# Tuning a nanobody against a deazaflavin-dependent oxidoreductase

Target, a deazaflavin-dependent oxidoreductase (nitroreductase family) from Microlunatus: MNTQMTQRLLVTEPDQIPVGGYGLRVLEVPGRRSGEPRRTPVGLLRLEDGYRLVCPDRTRDWPSNLIAAGHGSVLAGGRRDDYRTEELHGRPAAEAVSRYLAAVDAPWAVAAFGLPDHPTPEQVEPALDRMAVFALVPAQS

Starting nanobody, numbered sequentially along the chain: QVQLVESGGGLVQAGGSLRLSCAASGSNLLFDPVGWYRQAPGKQRELVAAIAVDIGEIYADSVKGRFTLSRDNAKNTVYLQMNSLKPEDTAVYYCNVSGGGNYWGQGTQVTVSS

A model of the two together, with the target as the first chain:
Amino acid sequence: MNTQMTQRLLVTEPDQIPVGGYGLRVLEVPGRRSGEPRRTPVGLLRLEDGYRLVCPDRTRDWPSNLIAAGHGSVLAGGRRDDYRTEELHGRPAAEAVSRYLAAVDAPWAVAAFGLPDHPTPEQVEPALDRMAVFALVPAQS
Amino acid sequence: QVQLVESGGGLVQAGGSLRLSCAASGSNLLFDPVGWYRQAPGKQRELVAAIAVDIGEIYADSVKGRFTLSRDNAKNTVYLQMNSLKPEDTAVYYCNVSGGGNYWGQGTQVTVSS
């Protein structure tokens, strides 16, 4: 976990995220073993119907913690937004990954996901077993 | 305007080490994806190593285990530690920052002699 990045994000006013864009935020989620809050920097993707979180490596702690908790908070600039989370699979997950890589717009990022350049959802779908993708649903809906 | 300055290149014997630096102005390297590329004469520029906090680190197969990325956020600088250098590592090394534009430094020459 990058403690310095986390502290900087918590106190820095974040840029607005346009539809199809992404921005760094802090995810806070209870640890699945300890129950204690864990904070980590994540990329928050904005799509037409809401936010997504995308992890290229599902073995990281934060996807496992989100799956176990079913909820988490997004923090930045002194603000806190609470969400229920739903893990996505299949085509919706593949579309989120494809859109996330387009938003990051760093050609090397596809290699970290094990994907070809500018991957279509069809190209992403066979690789989803290694990844974790979540939709964020506002907690007070 | 983002400006990137690479430094730390030079001449070194095979087996030696160098540490390259990429210092930025006008961009916050803590937040943006950063990549190191290299280009040898007559060859295409190739990715060497890259980092973004939300994605992780990647390394080209030819440098895995020998090269290591690090950063100093107080200095807004990303480093590439290059150990066990080989003549095949001879190239101009470039820093690239993406995520809000596509910015390149002027490059730093690394020459590894036998």

All structures and binding changes were computed rather than measured, and reflect a model's assessment of each variant's interface.

## Round 1: I55V

The CDR2 change I55V was predicted to diminish binding. The binder's I55 had rested against target V104 and F113, with its backbone hydrogen-bonded to target R60. The variant could not be placed reliably, so its contacts were unknown, but valine, one carbon shorter, may have underfilled this hydrophobic site. The starting design was kept.

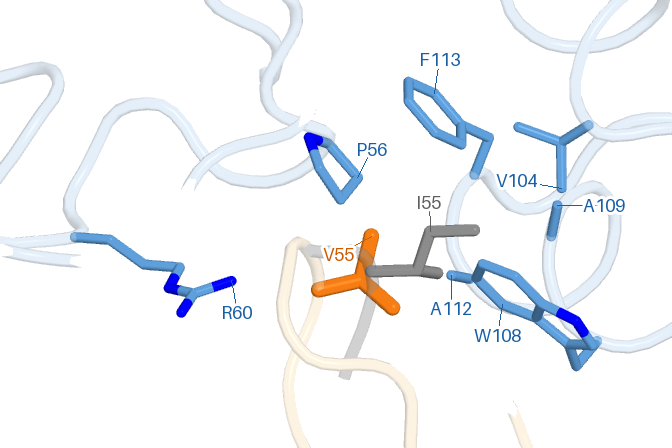
I55V near target R60, V104 and F113, with the old side chain gray, the new one orange and target residues blue. These views use one predicted model apiece and draw its polar contacts as dashes; the discussion ignores those that don't recur across predictions.

## Round 2: L30I, P33E, I51V and I55G

With L30I and P33E in CDR1 and I51V and I55G in CDR2, the modelled interface deteriorated. The binder's L30 had touched target M5 and R8, P33 had met target A106 and W108, and I51 had only grazed that tryptophan. No trustworthy pose emerged. Removing the side chain at 55 or putting a charge beside nonpolar surface at 33 could each have hurt. The starting design remained.

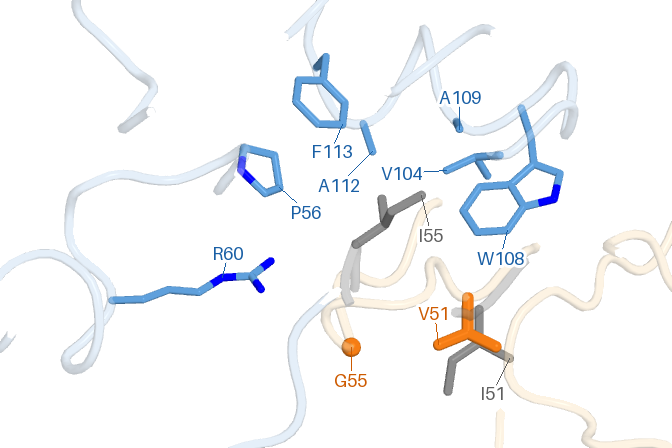
I55G and I51V laid onto the earlier design's pose, with target V104, W108 and F113.

## Round 3: N102Q

N102Q, in CDR3, was predicted to boost binding. The asparagine had made no lasting contact, whereas glutamine hydrogen-bonded to the backbone of target D105, probably because its extra methylene brought the amide within reach of that loop. The binder's S98 also gained contact with D105, and its I55 traded target V104 for W108 and A109. This became the best design so far.

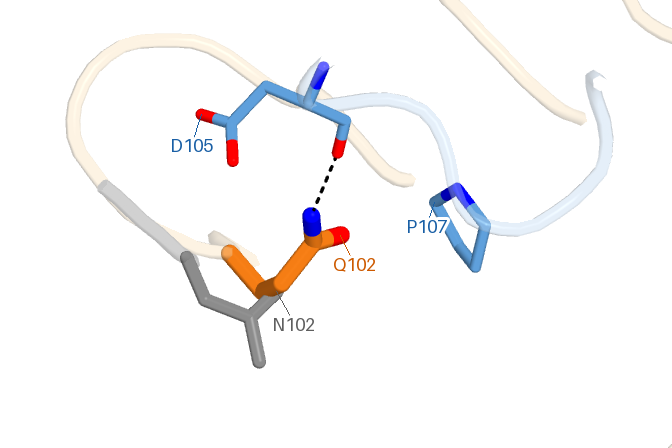
N102Q with target D105 and P107.

## Round 4: N28D, I55F, G99R and G100R

Together, N28D, I55F, G99R and G100R were predicted to be tolerated, without a net gain. In CDR1, D28 turned a glancing contact with target R8 into a salt bridge. The binder's F55 spread across target P56, Y100, W108, A109 and F113 but lacked isoleucine's backbone bond to R60. Neither CDR3 arginine engaged the target steadily, and the backbone bond from binder G100 to target D105 disappeared. Gains and losses may have cancelled, and none of the changes was kept.

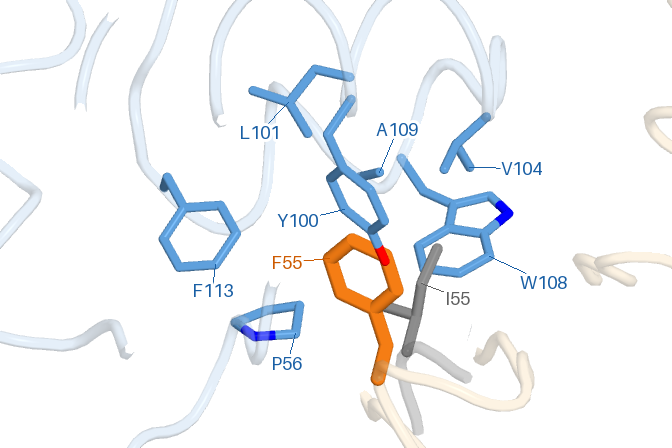
I55F with target P56, Y100, W108, A109 and F113.

## Round 5: S98R

The CDR3 variant S98R was predicted to bind far worse. Serine had sat against target D105 and A106. Arginine kept those contacts and added a salt bridge and a hydrogen bond to D105, but the binder's G100 and Q102 both lost their bonds to that residue, and its P33 left target A106. The long side chain apparently displaced more than its charge pair was worth. It was discarded.

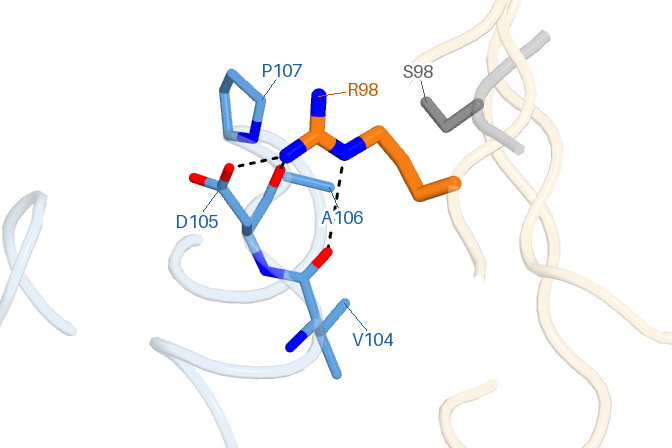
S98R beside the target segment from V104 to P107.

## Round 6: A52M

A52M, in CDR2, made the modelled interaction weaker. Alanine had lain against target W108, and methionine also reached target Y22 and V104. Its neighbours rearranged, however: binder D54 left target L24 and took over the backbone bond to R60 from binder I55. The extra bulk probably pushed the loop out of a better fit, and alanine stayed.

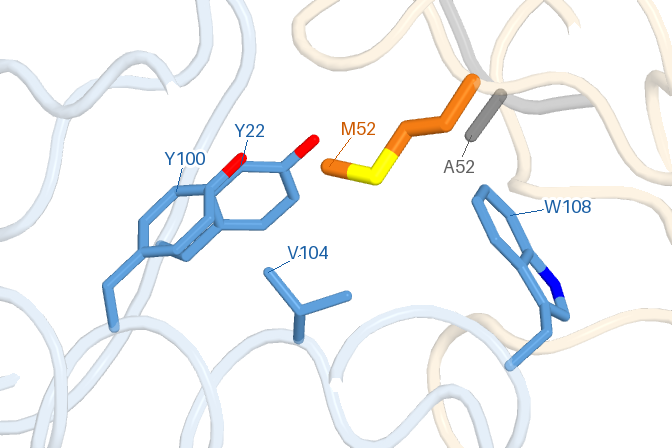
A52M with target Y22, Y100, V104 and W108.

## Round 7: L30I

L30I alone left predicted binding about the same. In CDR1, leucine had touched both M5 and R8 on a target helix, while isoleucine touched only R8. The contact with M5 therefore seemed dispensable from this position. The change was not carried forward.

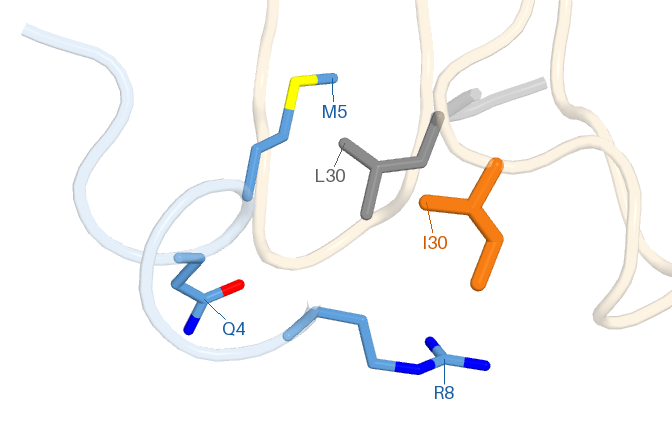
L30I with target Q4, M5 and R8.

## Round 8: I51T, D54N, G56V and I58P

The CDR2 changes I51T, D54N, G56V and I58P were predicted to be severely damaging. The binder's D54 had hydrogen-bonded to target Y100 and touched L24 and V42, its I58 had covered target W108 and A112, and its I51 and G56 had been peripheral. The variant found no dependable pose. Losing a flexible glycine and gaining a proline may have distorted the loop, though no single cause could be identified. All were dropped.

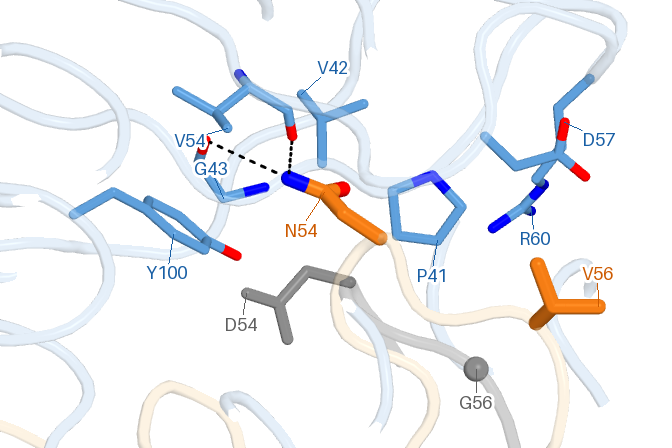
D54N and G56V with target V42, G43, R60 and Y100.

## Round 9: I58L and Q102N

Pairing I58L with Q102N gave a design predicted to bind worse. In CDR2, leucine kept isoleucine's contact with target W108 and exchanged A112 for A111. In CDR3, the return to asparagine removed the hydrogen bond to target D105, and binder S98 and G100 lost hold of that residue too. Given round 3, the shorter amide was the likelier cause. Neither change was retained.

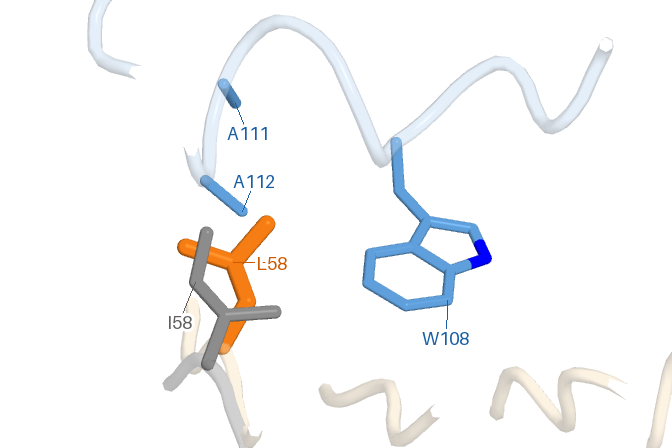
I58L with target W108, A111 and A112.

## Round 10: L30M and V34T

The modelled interface held level with L30M and V34T, both in CDR1. Methionine met target Q4 and M5 where leucine had met M5 and R8, merely shifting the contact along the helix. Threonine, like valine, only brushed target W108. The round 3 design remained the best so far.

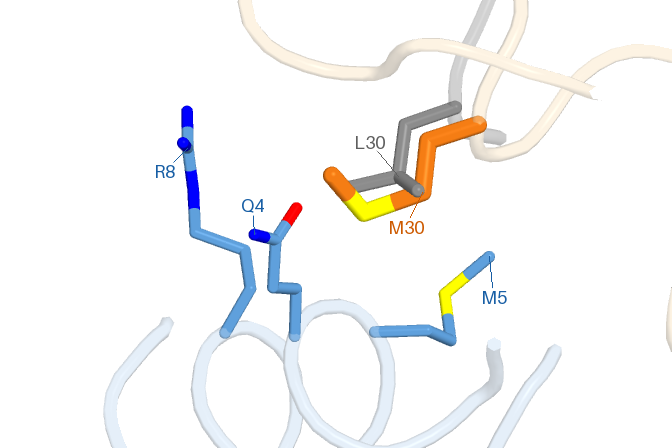
L30M with target Q4, M5 and R8.

## Round 11: N28D, L30M, D54G and I58L

Combining N28D, L30M, D54G and I58L improved the modelled interface. The binder's D28 again formed a salt bridge with target R8, M30 spanned target Q4, M5 and R8, and L58 met target W108 and A111. Glycine at binder position 54 gave up the aspartate's hydrogen bond to target Y100, but its neighbours gained contacts: V53 with target V42, and I55 with target Y100 and F113.

Removing a charged side chain from these largely nonpolar surroundings may have let CDR2 settle more closely, although no change could be credited alone. Despite some lost CDR3 contacts with target D105, all four were carried forward.

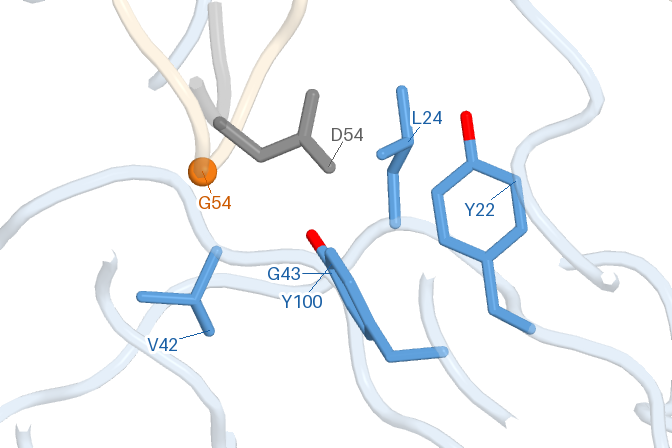
D54G with target Y22, L24, V42, G43 and Y100.

## Round 12: L58I

The CDR2 reversal L58I was predicted to be neutral. Both isomers leaned on target W108, with leucine also touching A111 and isoleucine A112. This stretch of helix seemed to accept either shape, which supported the reading of round 9. Leucine stayed.

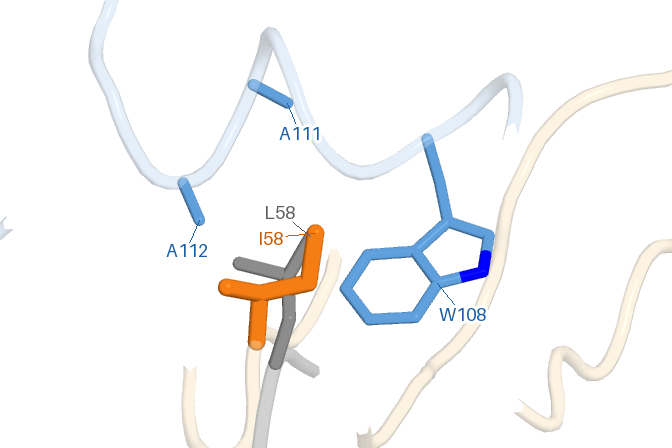
L58I with target W108, A111 and A112.

## Round 13: I55V and S98K

With I55V and S98K, the modelled interaction got weaker. The binder's V55 kept the backbone bond to target R60 and the contacts with W108 and A109, but no longer reached Y100 or F113. Its K98 touched target D105 in place of serine's A106, and Q102 slipped off target P107. The changes echoed rounds 1 and 5, so either could have contributed. Both were rejected.

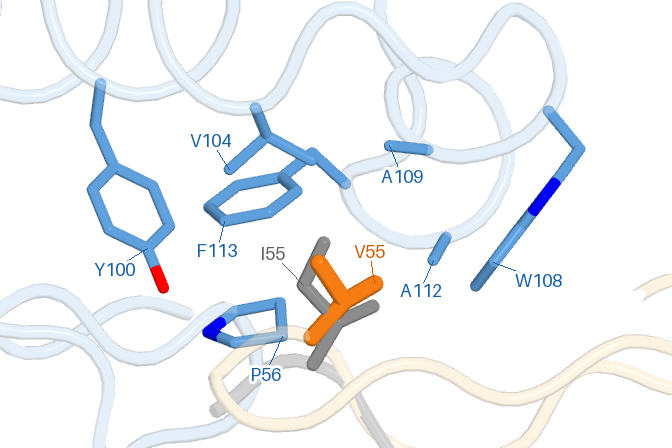
I55V with target Y100, W108, A109 and F113.

## Round 14: V34W

V34W, in CDR1, was predicted to be tolerated. Despite its size, tryptophan made no more than valine's marginal contact with target W108. Elsewhere, binder G54 gained a backbone bond to target Y100, and binder G99 and G100 to D105, while I55 lost target Y100 and F113 and framework N73 lost its bond to target Q4. These shifts may have offset one another, and valine was kept.

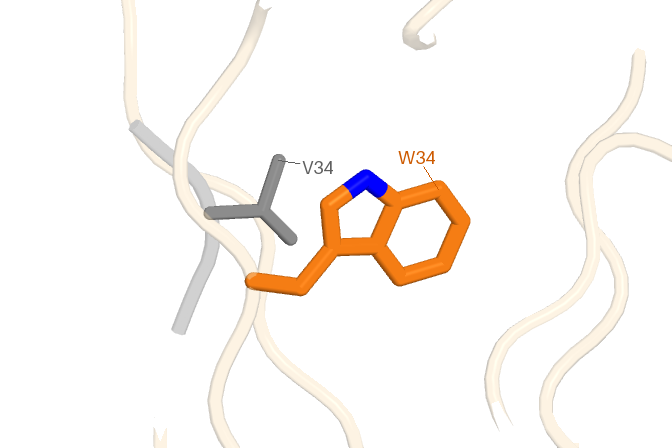
V34W, with no target residue close enough to be drawn.

## Round 15: S98T and G99K

The CDR3 pair S98T and G99K was predicted to be advantageous. The binder's S98 had been touching only target A106, whereas threonine touched D105 as well. Its added methyl group may have filled the space without the reach of arginine or lysine. The binder's K99, like the glycine before it, made no persistent contact, so any contribution from it went unexplained. The pair entered the best design so far.

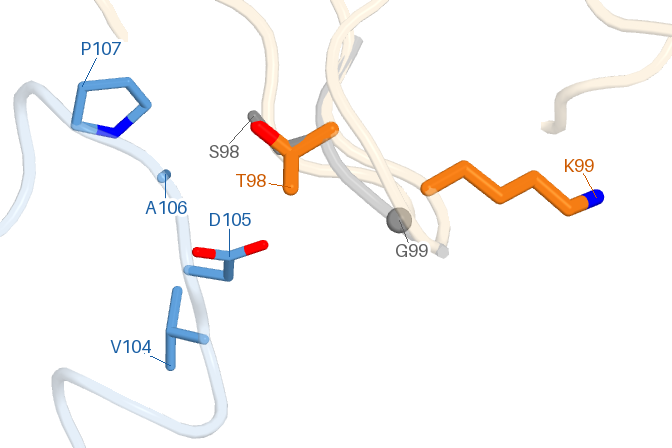
S98T and G99K beside the target segment from V104 to P107.

## Round 16: F31Y, I55T, G56K and L58I

A variant carrying F31Y, I55T, G56K and L58I was predicted to bind far worse. In CDR1, F31 had nestled among target M5, R8, L9 and L24, while in CDR2, I55 had met target Y100, W108 and F113. No reliable pose was obtained. Since L58I had been neutral earlier, suspicion fell on the new hydroxyls at these nonpolar sites and on the loss of binder G56. Nothing was kept.

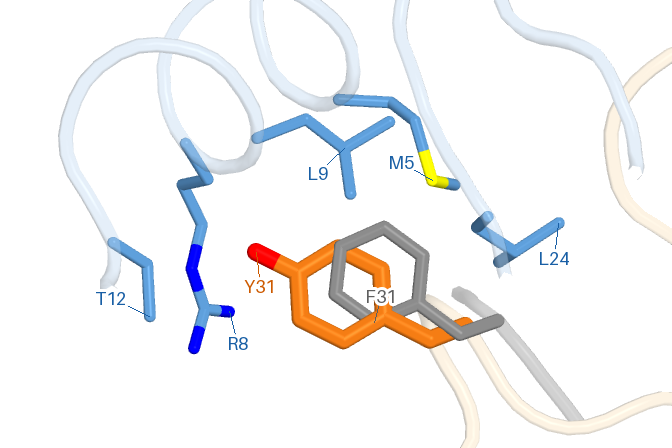
F31Y with target M5, R8, L9, T12 and L24.

## Round 17: F31Y, I51V, V53F and G54I

The modelled interface deteriorated with F31Y, I51V, V53F and G54I. The binder's Y31 kept phenylalanine's partners, and V51 stayed peripheral. Its F53 gained target N2 but lost valine's contacts with the strand residues L24 and V42. Its I54 reached target Y22 and G43 and made a backbone bond to Y100, from which binder I55 withdrew. Crowding in CDR2 was a plausible cause, though not an isolated one, and the changes were discarded.

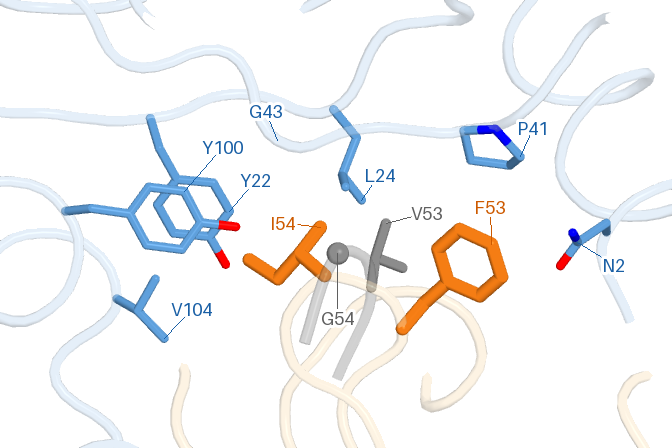
V53F and G54I with target N2, Y22, L24, P41, G43 and Y100.

## The final design

The best design overall came from round 15 and carried N28D, L30M, D54G, I58L, S98T, G99K and N102Q. It was predicted to bind far better than the start, with a confidently modelled interface.

Final sequence: QVQLVESGGGLVQAGGSLRLSCAASGSDLMFDPVGWYRQAPGKQRELVAAIAVGIGELYADSVKGRFTLSRDNAKNTVYLQMNSLKPEDTAVYYCNVTKGGQYWGQGTQVTVSS

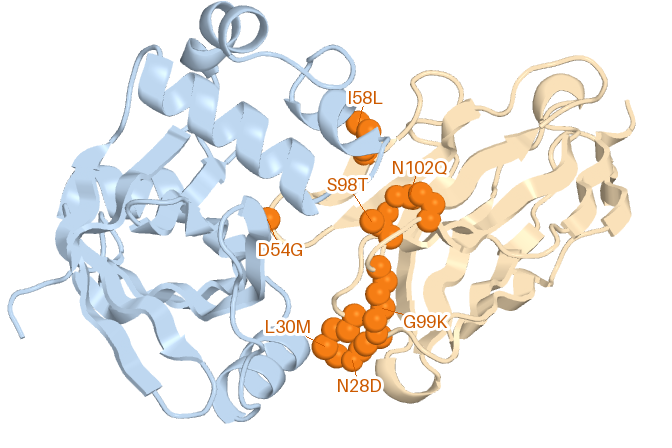
The final complex, with the target pale blue, the binder pale orange and side chains that differ from the start as orange spheres.

## What this target wants from a binder

The predictions favored a hydrophobic centre around target W108, met by the binder's framework L47 and its small A50 and A52, with leucine or isoleucine at 58 on the same helix. Binder position 55 suited isoleucine, reaching target Y100 and F113 while its backbone bonded to R60. Phenylalanine there was tolerated alongside other changes. Valine at binder position 53 fitted the target's strands, and glycine at 54 belonged to a favorable combination.

Along the target helix bearing M5 and R8, the favored design placed F31 against nonpolar side chains, D28 opposite the arginine and N73 within bonding distance of target Q4. Leucine, isoleucine and methionine all served at binder position 30. At the target's D105 loop, the predictions favored glutamine at binder position 102 and a compact residue at 98, best as threonine paired with K99.

They argued against shrinking binder position 55, adding methionine's bulk at 52 and placing a long basic side chain at 98, even one that formed a salt bridge. Replacing G56, enlarging 53 and 54, and introducing proline at 58 also appeared unwise, though these were tested only in combination.